# Side-chain replacements in an antibody against a heavy metal-associated domain

A helical surface that mixes glycines and small hydrophobic residues with charged side chains poses a chemical problem: a binder must cover exposed backbone and nonpolar atoms while accommodating charges that prefer water. Here that surface belonged to a heavy metal-associated domain protein from Alphaproteobacteria, and the binder was an antibody Fv.

Target sequence: MANGDTAAGTSVDLRYRVEGMDCSGCALKIEGAVEQIGGAEDIQVNYKTQTLEFRLNEATTPRSAVEEKIRGLGYGVAALA

Starting design: VH: QVQLVQSGAEVKKPGASVKVSCKASGYSFTRYYMNWVRQAPRQGLEWMGMINTKDGDTRYAQKFKDRVTMTRDTSTSTVYMELSSLRSEDTAVYYCARGFKLSFDGHGIDYWGQGTLVTVSS VL: DIVMTQTPLSLSVTPGQPASISCRSSESLLDSDGTSALYWYLHKPGQPPQLLIYLGSFQWSGVPDRFSGSGSGTDFTLKISRVEAEDVGVYYCMQSLGGLYTFGGGTKVEIK

Here is the predicted structure of the unmutated complex.
Amino acid sequence: MANGDTAAGTSVDLRYRVEGMDCSGCALKIEGAVEQIGGAEDIQVNYKTQTLEFRLNEATTPRSAVEEKIRGLGYGVAALA
Amino acid sequence: QVQLVQSGAEVKKPGASVKVSCKASGYSFTRYYMNWVRQAPRQGLEWMGMINTKDGDTRYAQKFKDRVTMTRDTSTSTVYMELSSLRSEDTAVYYCARGFKLSFDGHGIDYWGQGTLVTVSS
Amino acid sequence: DIVMTQTPLSLSVTPGQPASISCRSSESLLDSDGTSALYWYLHKPGQPPQLLIYLGSFQWSGVPDRFSGSGSGTDFTLKISRVEAEDVGVYYCMQSLGGLYTFGGGTKVEIK
């Protein structure tokens, strides 16, 4: 059972397109960066579709912090439905 | 945050065995290999082997294959390394160390435990 | 086993100056996907080792920009563009080709 259930009702599933993420090394960098922020679980990164998905506990980590981190690495980031 | 917390220091006699534990937290335990690496005094880093935490499959460096056993307990997110037939040259700090995510191939090491000193002396 | 040879064995560097560490493997580390199965670690006194560079040239998250990795095949280099006091420690390369890892012998970096 993931620790995210202790944050009760504030966790959300988020999806992003990550522009410029075109190789496994890039995908691992983005995954590591999101993991290092904290608050994200079930992180899925696919460089072939340029997608990033995770469940975020917004009580501890606002989604803007994740978005800004990815942009700080030099990648474009756009929310998906 | 990824954390790897190892059991405390051990003092052993030659010929004994030692079992070091490594408790993982902050990530999905079964999606990553766990490696063991040691460093003897005034020596470099030496890879001992790794375990697939999902199925328990292991791969050991040739030097250690007859003396090392790595196991895991998924219910406690804990990996164990047991080294038997200890000799004075096995005195070292032993590290558990997480591999990259298995969805990519799991190789490499990204996070390290704090290390466990094992001293083998008469 | 793939043998990893590091040079030099030690460096004494004036703060603010560049440093370069070489790692040579006995076999090509080029993987089937075009990446190099080569990693760089820093082992600072009193701390566990930490990852700096993975897959030959990718900088790990949280690692300062002054660290860079280059090379391919059997010859790899770690560069520190401007050495700082916090960079003191022993640097190791490691190869992971085929899932059987070996480390280089280490390069000690000191401030003079």
């Amino acid at each position: 059972m993931a620790n995210g259930d202790t944050a009760a009702g504030t966790s959300v599933d988020l999806r992003y397109r990550v522009e410029g993420m075109d190789c496994s090394g890039c995908a691992l960098k983005i995954e590591g960066a999101v993991e290092q922020i904290g608050g994200a679980e079930d992180i899925q990164v696919n460089y072939k579709t340029q997608t990033l998905e995770f469940r975020l506990n917004e009580a501890t980590t606002p989604r803007s912090a994740v978005e800004e981190k990815i942009r700080g690495l030099g990648y474009g980031v756009a929310a998906l439905a | 945050q990824v954390q790897l917390v190892q059991s405390g220091a051990e003092v052993k006699k030659p010929g004994a065995s030692v079992k070091v534990s490594c408790k993982a937290s902050g990530y999905s335990f079964t999606r990553y290999y766990m490696n063991w690496v040691r460093q003897a005094p005034r020596q470099g880093l030496e890879w001992m082997g790794m375990i697939n935490t999902k199925d328990g499959d292991t791969r050991y460096a040739q030097k250690f294959k007859d003396r090392v056993t790595m196991t895991r307990d998924t219910s406690t997110s804990t990996v164990y390394m047991e080294l038997s037939s200890l000799r004075s040259e096995d005195t070292a700090v032993y590290y558990c160390a997480r591999g990259f995510k298995l969805s990519f191939d799991g190789h490499g090491i990204d996070y390290w435990g704090q290390g466990t000193l094992v001293t083998v002396s008469s | 086993d793939i043998v990893m040879t590091q040079t030099p064995l030690s460096l004494s560097v004036t703060p603010g100056q560049p440093a370069s560490i070489s790692c040579r493997s006995s076999e090509s580390l080029l993987d089937s996907d075009g990446t190099s199965a080569l990693y760089w670690y820093l082992h600072k006194p009193g701390q566990p080792p930490q990852l700096l560079i993975y897959l030959g040239s990718f900088q790990w998250s949280g690692v300062p920009d002054r660290f860079s990795g280059s090379g391919s095949g059997t010859d790899f280099t770690l560069k520190i563009s401007r050495v700082e006091a916090e960079d003191v420690g022993v640097y190791y390369c490691m190869q992971s080709l085929g899932g059987l890892y070996t480390f280089g012998g280490g390069t000690k970096v000191e401030i003079k």

The prefixes H: and L: mark the antibody's heavy and light chains, each numbered sequentially, and unprefixed residues belong to the target. All structures and effects on binding were computed by modelling, not measured.

## H:phenylalanine 100 to isoleucine, L:aspartate 33 to histidine, L:serine 61 to threonine

In the starting design, H:Phe100 lay against Leu28 and L:Asp33 grazed Ser24. L:Ser61 touched Ala33 and hydrogen-bonded to the backbone of Lys29 and Ala33, while its own backbone bonded to Gln36.

Together the replacements were predicted to impair binding severely. The variant could not be placed reliably on the target, and no single replacement could be blamed.

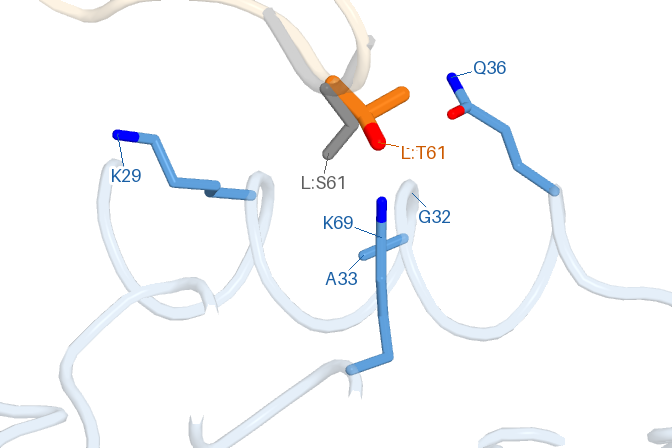
L:serine 61 to threonine is overlaid on the earlier pose, with the old side chain gray, the new one orange, and target residues including Lys29, Ala33 and Gln36 blue. In every panel, a dashed line is a polar contact in that particular model; some don't hold up in repeat predictions, and the text doesn't count them.

## H:tyrosine 111 to arginine, L:aspartate 33 to glycine, L:leucine 55 to isoleucine

These residues made only glancing contacts: H:Tyr111 with Glu35 and Gln36, L:Asp33 with Ser24, and L:Leu55 with Ser24, Gly25 and Leu28.

Predicted binding was greatly impaired relative to the start, and no dependable complex emerged. Such marginal contacts did not explain the loss.

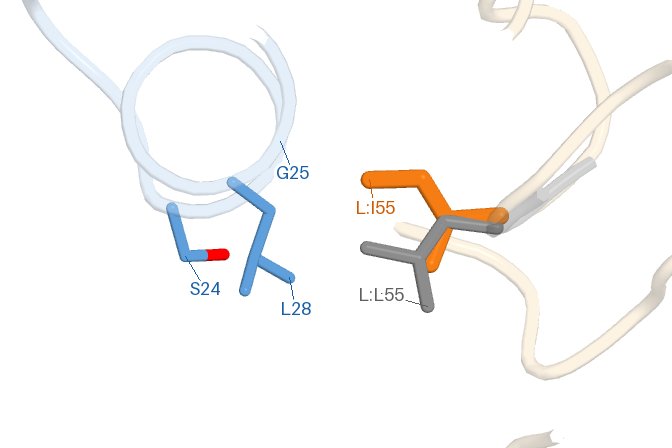
L:leucine 55 to isoleucine is overlaid on the earlier pose beside Ser24, Gly25 and Leu28.

## L:tryptophan 60 to phenylalanine

L:Trp60 rested on Gly32. The smaller ring was predicted to impair binding sharply, leaving the antibody's position uncertain. Glycine exposes a flat patch of helix, which tryptophan's broad indole may have covered more fully.

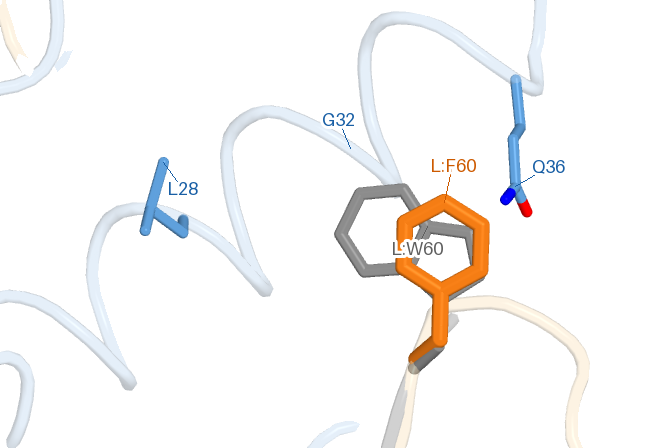
L:tryptophan 60 to phenylalanine is superimposed on the earlier pose near Leu28, Gly32 and Gln36.

## H:arginine 98 to asparagine

H:Arg98, in the third heavy-chain loop, formed a salt bridge with Glu35. Asparagine strongly impaired predicted binding and gave no reliable arrangement. Short and neutral, it probably could not reproduce arginine's hold on the carboxylate.

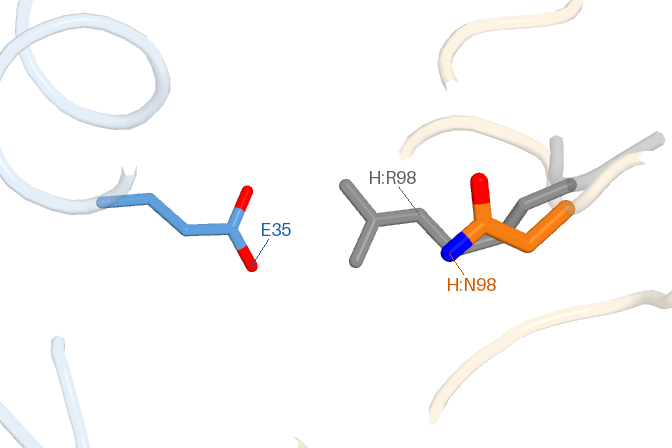
H:arginine 98 to asparagine is overlaid on the earlier pose beside Glu35.

## L:phenylalanine 58 to methionine

L:Phe58 covered Cys23, Gly25 and Cys26 at the start of the helix. With methionine, modelled binding was badly impaired and the new contacts were uncertain. A flexible chain may have been a poor substitute for a flat ring on this shallow surface.

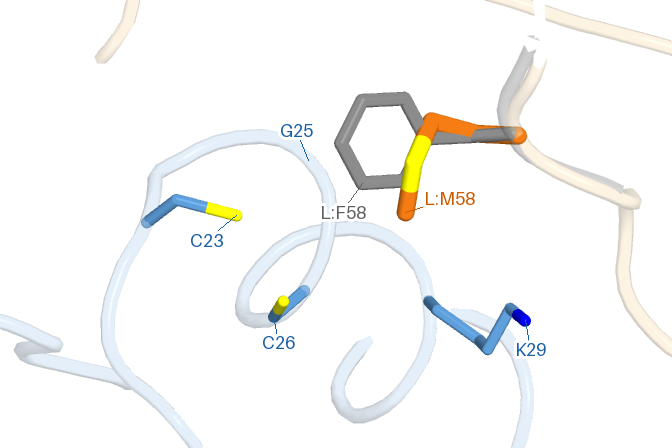
L:phenylalanine 58 to methionine is superimposed on the earlier pose near Cys23, Gly25 and Cys26.

## H:lysine 101 to isoleucine, H:phenylalanine 104 to serine, L:phenylalanine 58 to tryptophan

H:Lys101 lay against Glu31, paired with its charge and hydrogen-bonded to the Ile43 backbone. H:Phe104 contacted Ser24, Ala27 and Leu28, while L:Phe58 covered Cys23, Gly25 and Cys26.

The combination was predicted to impair binding greatly, with no trustworthy placement. Lost packing or crowding by tryptophan could have contributed.

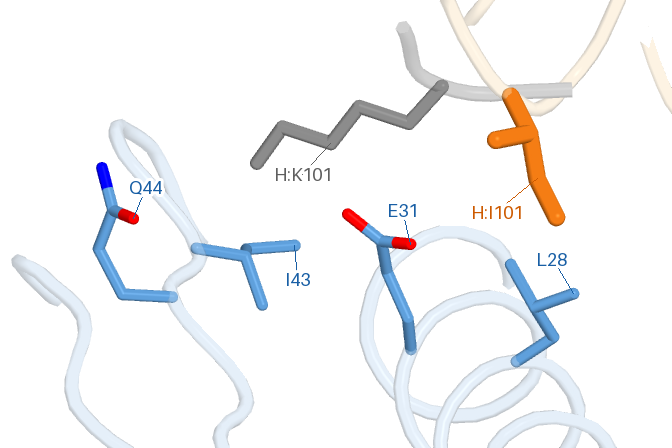
H:lysine 101 to isoleucine is overlaid on the earlier pose near Leu28, Glu31 and Ile43.

## H:phenylalanine 104 to methionine

The ring of H:Phe104 sat against Ser24, Ala27 and Leu28. Methionine impaired predicted binding, and its contacts could not be assigned with confidence. Hydrophobic character alone apparently did not replace the ring's shape.

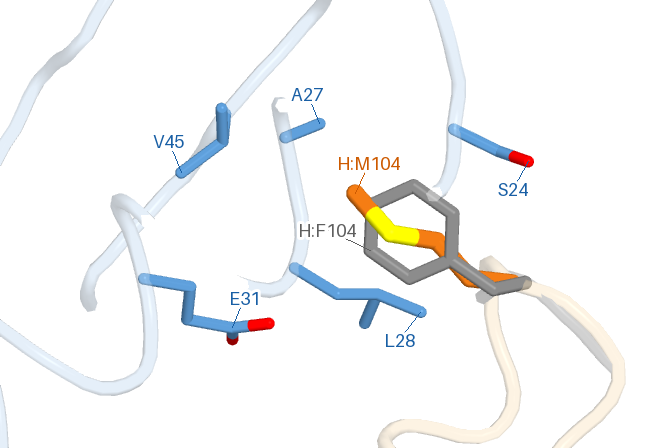
H:phenylalanine 104 to methionine is shown with Ser24, Ala27, Leu28 and Val45.

## H:lysine 101 to aspartate

This replacement reversed the charge of H:Lys101, the partner of Glu31 and the Ile43 backbone. It was predicted to impair binding severely, and no reliable complex resulted. In this background, Glu31 probably lost its only positive partner while gaining a repulsive neighbour. The start remained the best design so far.

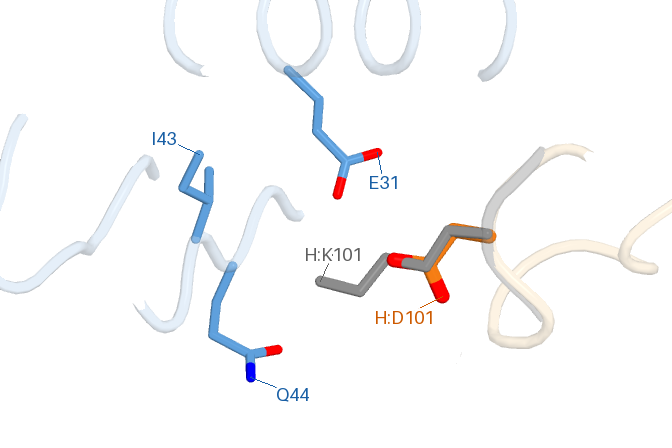
H:lysine 101 to aspartate is superimposed on the earlier pose beside Glu31, Ile43 and Gln44.

## H:arginine 31 to tyrosine, H:tyrosine 32 to arginine, L:serine 61 to alanine

H:Arg31 brushed Asp42 and Gln44, and H:Tyr32 just reached Glu31 and Glu35. L:Ser61 made its hydrogen bonds with Lys29, Ala33 and Gln36.

This variant was predicted to improve binding, and all three replacements were carried forward. H:Arg32 formed a salt bridge with Glu31, while H:Tyr31 only grazed Gln44. L:Ala61 nestled against Gly32 and Ala33, keeping the backbone bond to Gln36, and the L:Gln59 backbone gained a hydrogen bond to Lys29. Either the new charge pair or the snug alanine could have helped, but neither was tested alone.

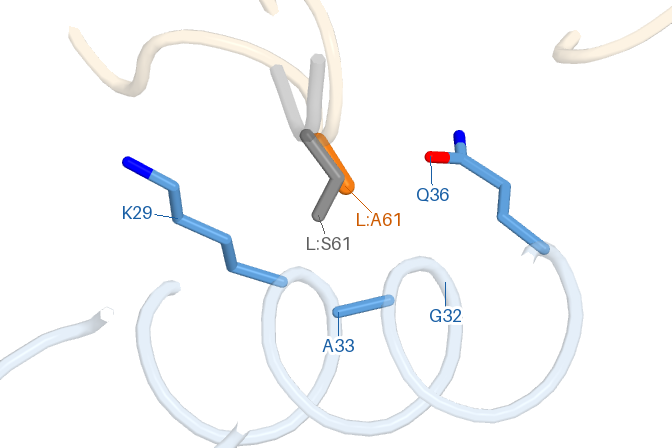
L:serine 61 to alanine is shown with Lys29, Gly32, Ala33 and Gln36.

## L:tyrosine 54 to phenylalanine

The framework residue L:Tyr54 pressed against Gly25, Leu28 and Lys29 and hydrogen-bonded to the backbone of Gly25 and Lys29.

Removing its hydroxyl improved predicted binding, making this the best design so far. L:Phe54 kept the packing, and H:Phe104 gained contact with Tyr47. A buried hydroxyl must repay the cost of leaving water, and these hydrogen bonds may not have done so.

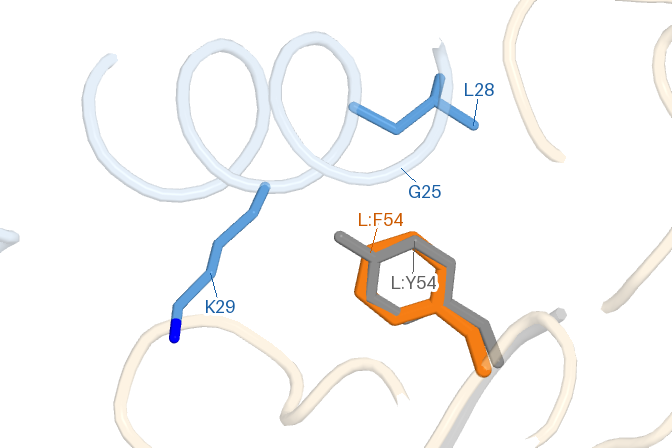
L:tyrosine 54 to phenylalanine appears beside Gly25, Leu28 and Lys29.

## H:phenylalanine 104 to methionine, L:phenylalanine 58 to leucine, L:tryptophan 60 to leucine

H:Phe104 now touched Ser24, Ala27, Leu28 and Tyr47. L:Phe58 covered Cys23 and Gly25, and L:Trp60 covered Gly32.

Losing these rings together was predicted to impair binding greatly, and the docking became uncertain. This fitted the earlier single replacements, which had suggested a need for broad, flat side chains.

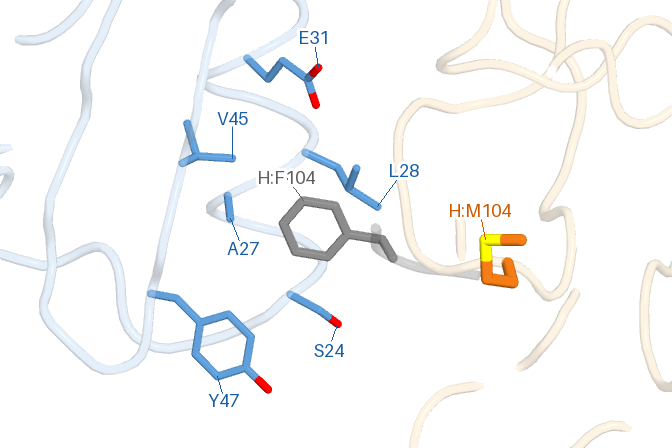
H:phenylalanine 104 to methionine is overlaid on the earlier pose near Ser24, Ala27, Leu28 and Tyr47.

## H:arginine 98 to lysine

H:Arg98 still paired with Glu35. Lysine strongly impaired predicted binding, leaving no dependable contacts to inspect. Since the charge was preserved, arginine's reach or its planar, hydrogen-bonding guanidinium group probably mattered.

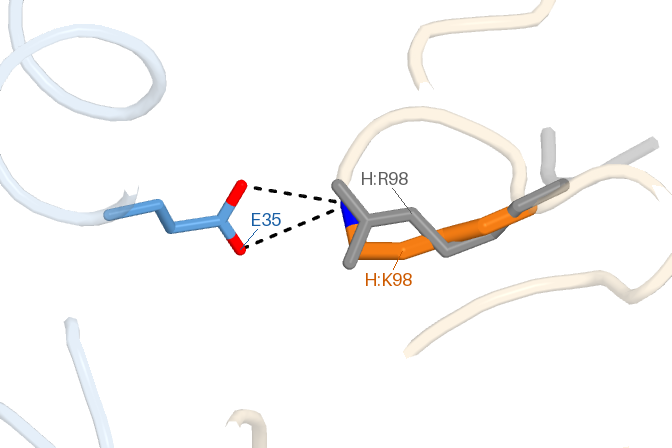
H:arginine 98 to lysine is shown with Glu35.

## H:arginine 98 to histidine, L:phenylalanine 54 to histidine, L:tryptophan 60 to leucine

H:Arg98 bridged to Glu35, L:Phe54 lay on Gly25, Leu28 and Lys29, and L:Trp60 rested on Gly32.

Computed binding was severely impaired, with no convincing placement. H:Arg98 and L:Trp60 had each been sensitive alone, so the effect of L:His54 could not be judged.

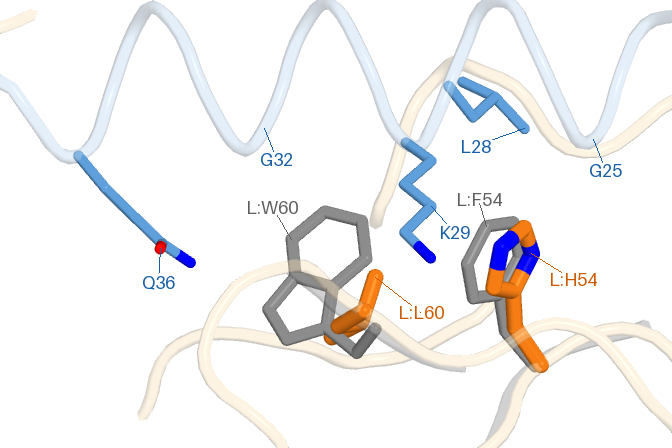
L:phenylalanine 54 to histidine and L:tryptophan 60 to leucine are overlaid on the earlier pose near Gly25, Leu28, Lys29 and Gly32.

## H:arginine 32 to lysine

In the best design so far, H:Arg32 formed salt bridges with Glu31 and Glu35. Lysine was predicted to impair binding sharply.

H:Lys32 paired only with Glu31. H:Lys101 lost its packing against Glu31 and its bond to Ile43, and H:Phe104 left Ser24, although H:Lys101 gained Leu28 and L:Phe58 gained Cys26. Arginine's wider charged tip may have helped to seat the neighbouring loop.

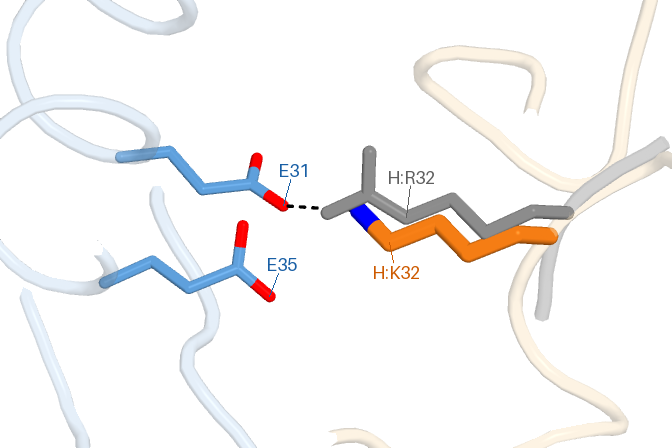
H:arginine 32 to lysine appears beside Glu31 and Glu35.

## L:phenylalanine 58 to tyrosine

L:Phe58 lay over Cys23 and Gly25. Adding a hydroxyl impaired predicted binding. L:Tyr58 kept the same partners and L:Ala61 gained Gly32, so the contacts did not explain the result. The hydroxyl may have lost water without finding a partner.

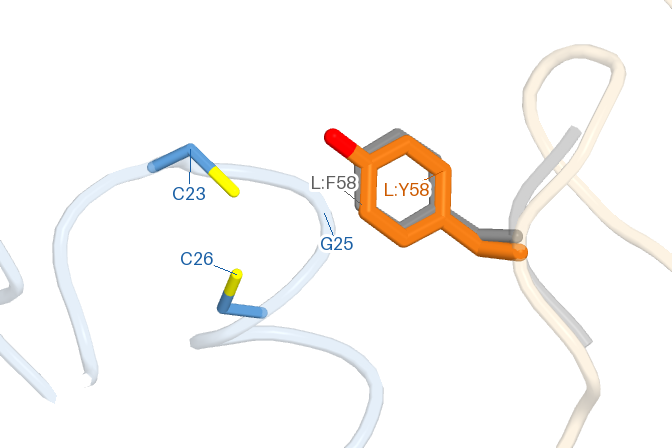
L:phenylalanine 58 to tyrosine is shown with Cys23, Gly25 and Cys26.

## H:lysine 101 to isoleucine, H:phenylalanine 104 to serine, L:alanine 61 to serine

H:Lys101 engaged Glu31 and Ile43, H:Phe104 touched Ser24, Ala27, Leu28 and Tyr47, and L:Ala61 met Ala33 and Gln36.

These replacements were predicted to impair binding greatly. H:Ile101 kept only packing against Glu31, and H:Ser104 made no lasting contact. L:Ser61 added a hydrogen bond to Gln36 and L:Phe58 reached Cys26, but L:Gln59 lost its bond to Lys29. The missing ring plausibly contributed, though its share was not isolated.

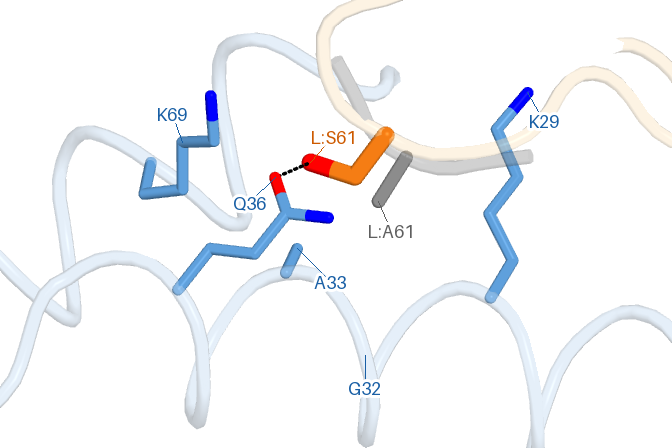
L:alanine 61 to serine appears beside Lys29, Gly32, Ala33 and Gln36.

## H:phenylalanine 104 to valine

H:Phe104 spanned Ser24, Ala27 and Leu28 on the helix and Tyr47 in a loop. With valine, predicted binding was impaired. H:Val104 had no consistent contact with the target, probably because it was too short.

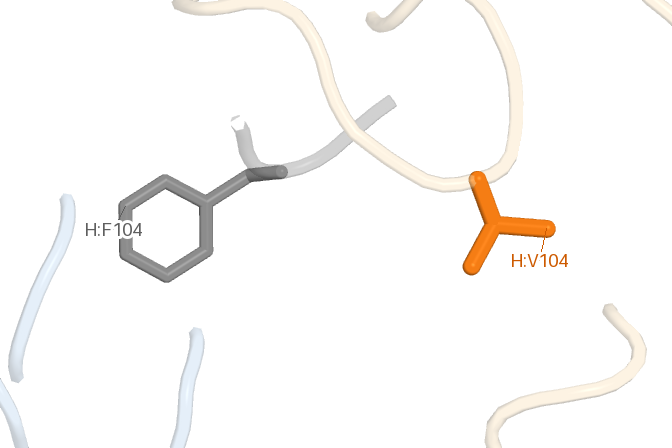
H:phenylalanine 104 to valine is shown with the old binder overlaid on the new pose and no target residue near enough to draw.

## H:lysine 101 to aspartate

H:Lys101 still paired with Glu31 and bonded to the Ile43 backbone, now in a design carrying H:Tyr31, H:Arg32, L:Phe54 and L:Ala61.

Here aspartate was predicted to improve binding, and it was kept. H:Asp101 lay against Glu31 despite their like charges. H:Ser28 gained a hydrogen bond to Asp42, while H:Arg32 released Glu35 but held Glu31. H:Arg32 may have offset the repulsion, making tolerable a replacement that had fared badly in the starting design. The contacts did not fully explain why it became a gain.

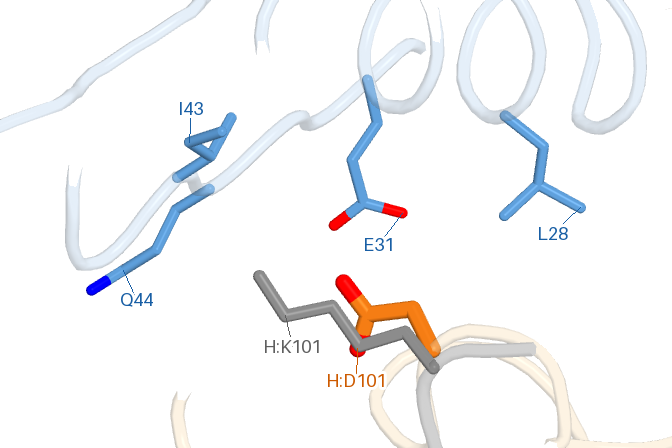
H:lysine 101 to aspartate is shown with Leu28, Glu31, Ile43 and Gln44.

## The final design and what the target favored

That last variant was the best overall and was predicted to improve binding greatly over the start. It carried H:Tyr31, H:Arg32, H:Asp101, L:Phe54 and L:Ala61.

Final design: VH: QVQLVQSGAEVKKPGASVKVSCKASGYSFTYRYMNWVRQAPRQGLEWMGMINTKDGDTRYAQKFKDRVTMTRDTSTSTVYMELSSLRSEDTAVYYCARGFDLSFDGHGIDYWGQGTLVTVSS VL: DIVMTQTPLSLSVTPGQPASISCRSSESLLDSDGTSALYWYLHKPGQPPQLLIFLGSFQWAGVPDRFSGSGSGTDFTLKISRVEAEDVGVYYCMQSLGGLYTFGGGTKVEIK

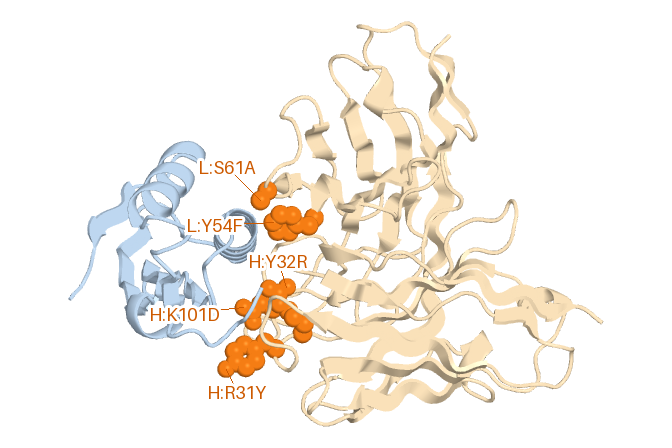
The final complex is shown with the target pale blue, the antibody pale orange, and side chains that differ from the start as orange spheres.

The predictions favored aromatic rings along the helix: L:Phe58 over Cys23 and Gly25, L:Phe54 over Gly25, Leu28 and Lys29, L:Trp60 over Gly32, and H:Phe104 reaching from Ser24, Ala27 and Leu28 to Val45 and Tyr47. H:Phe100 also covered Leu28, and the small L:Ala61 fitted against Ala33, though neither position was varied alone.

For the acidic residues, they favored arginine, with H:Arg98 at Glu35 and H:Arg32 at Glu31. The preferred charge at H:101 depended on context, and aspartate was favored only in the later background containing H:Arg32.

The predictions argued against lysine in place of either arginine, hydroxyls on the rings at L:54 and L:58, a smaller ring at L:60, and nonaromatic side chains at L:58 or H:104.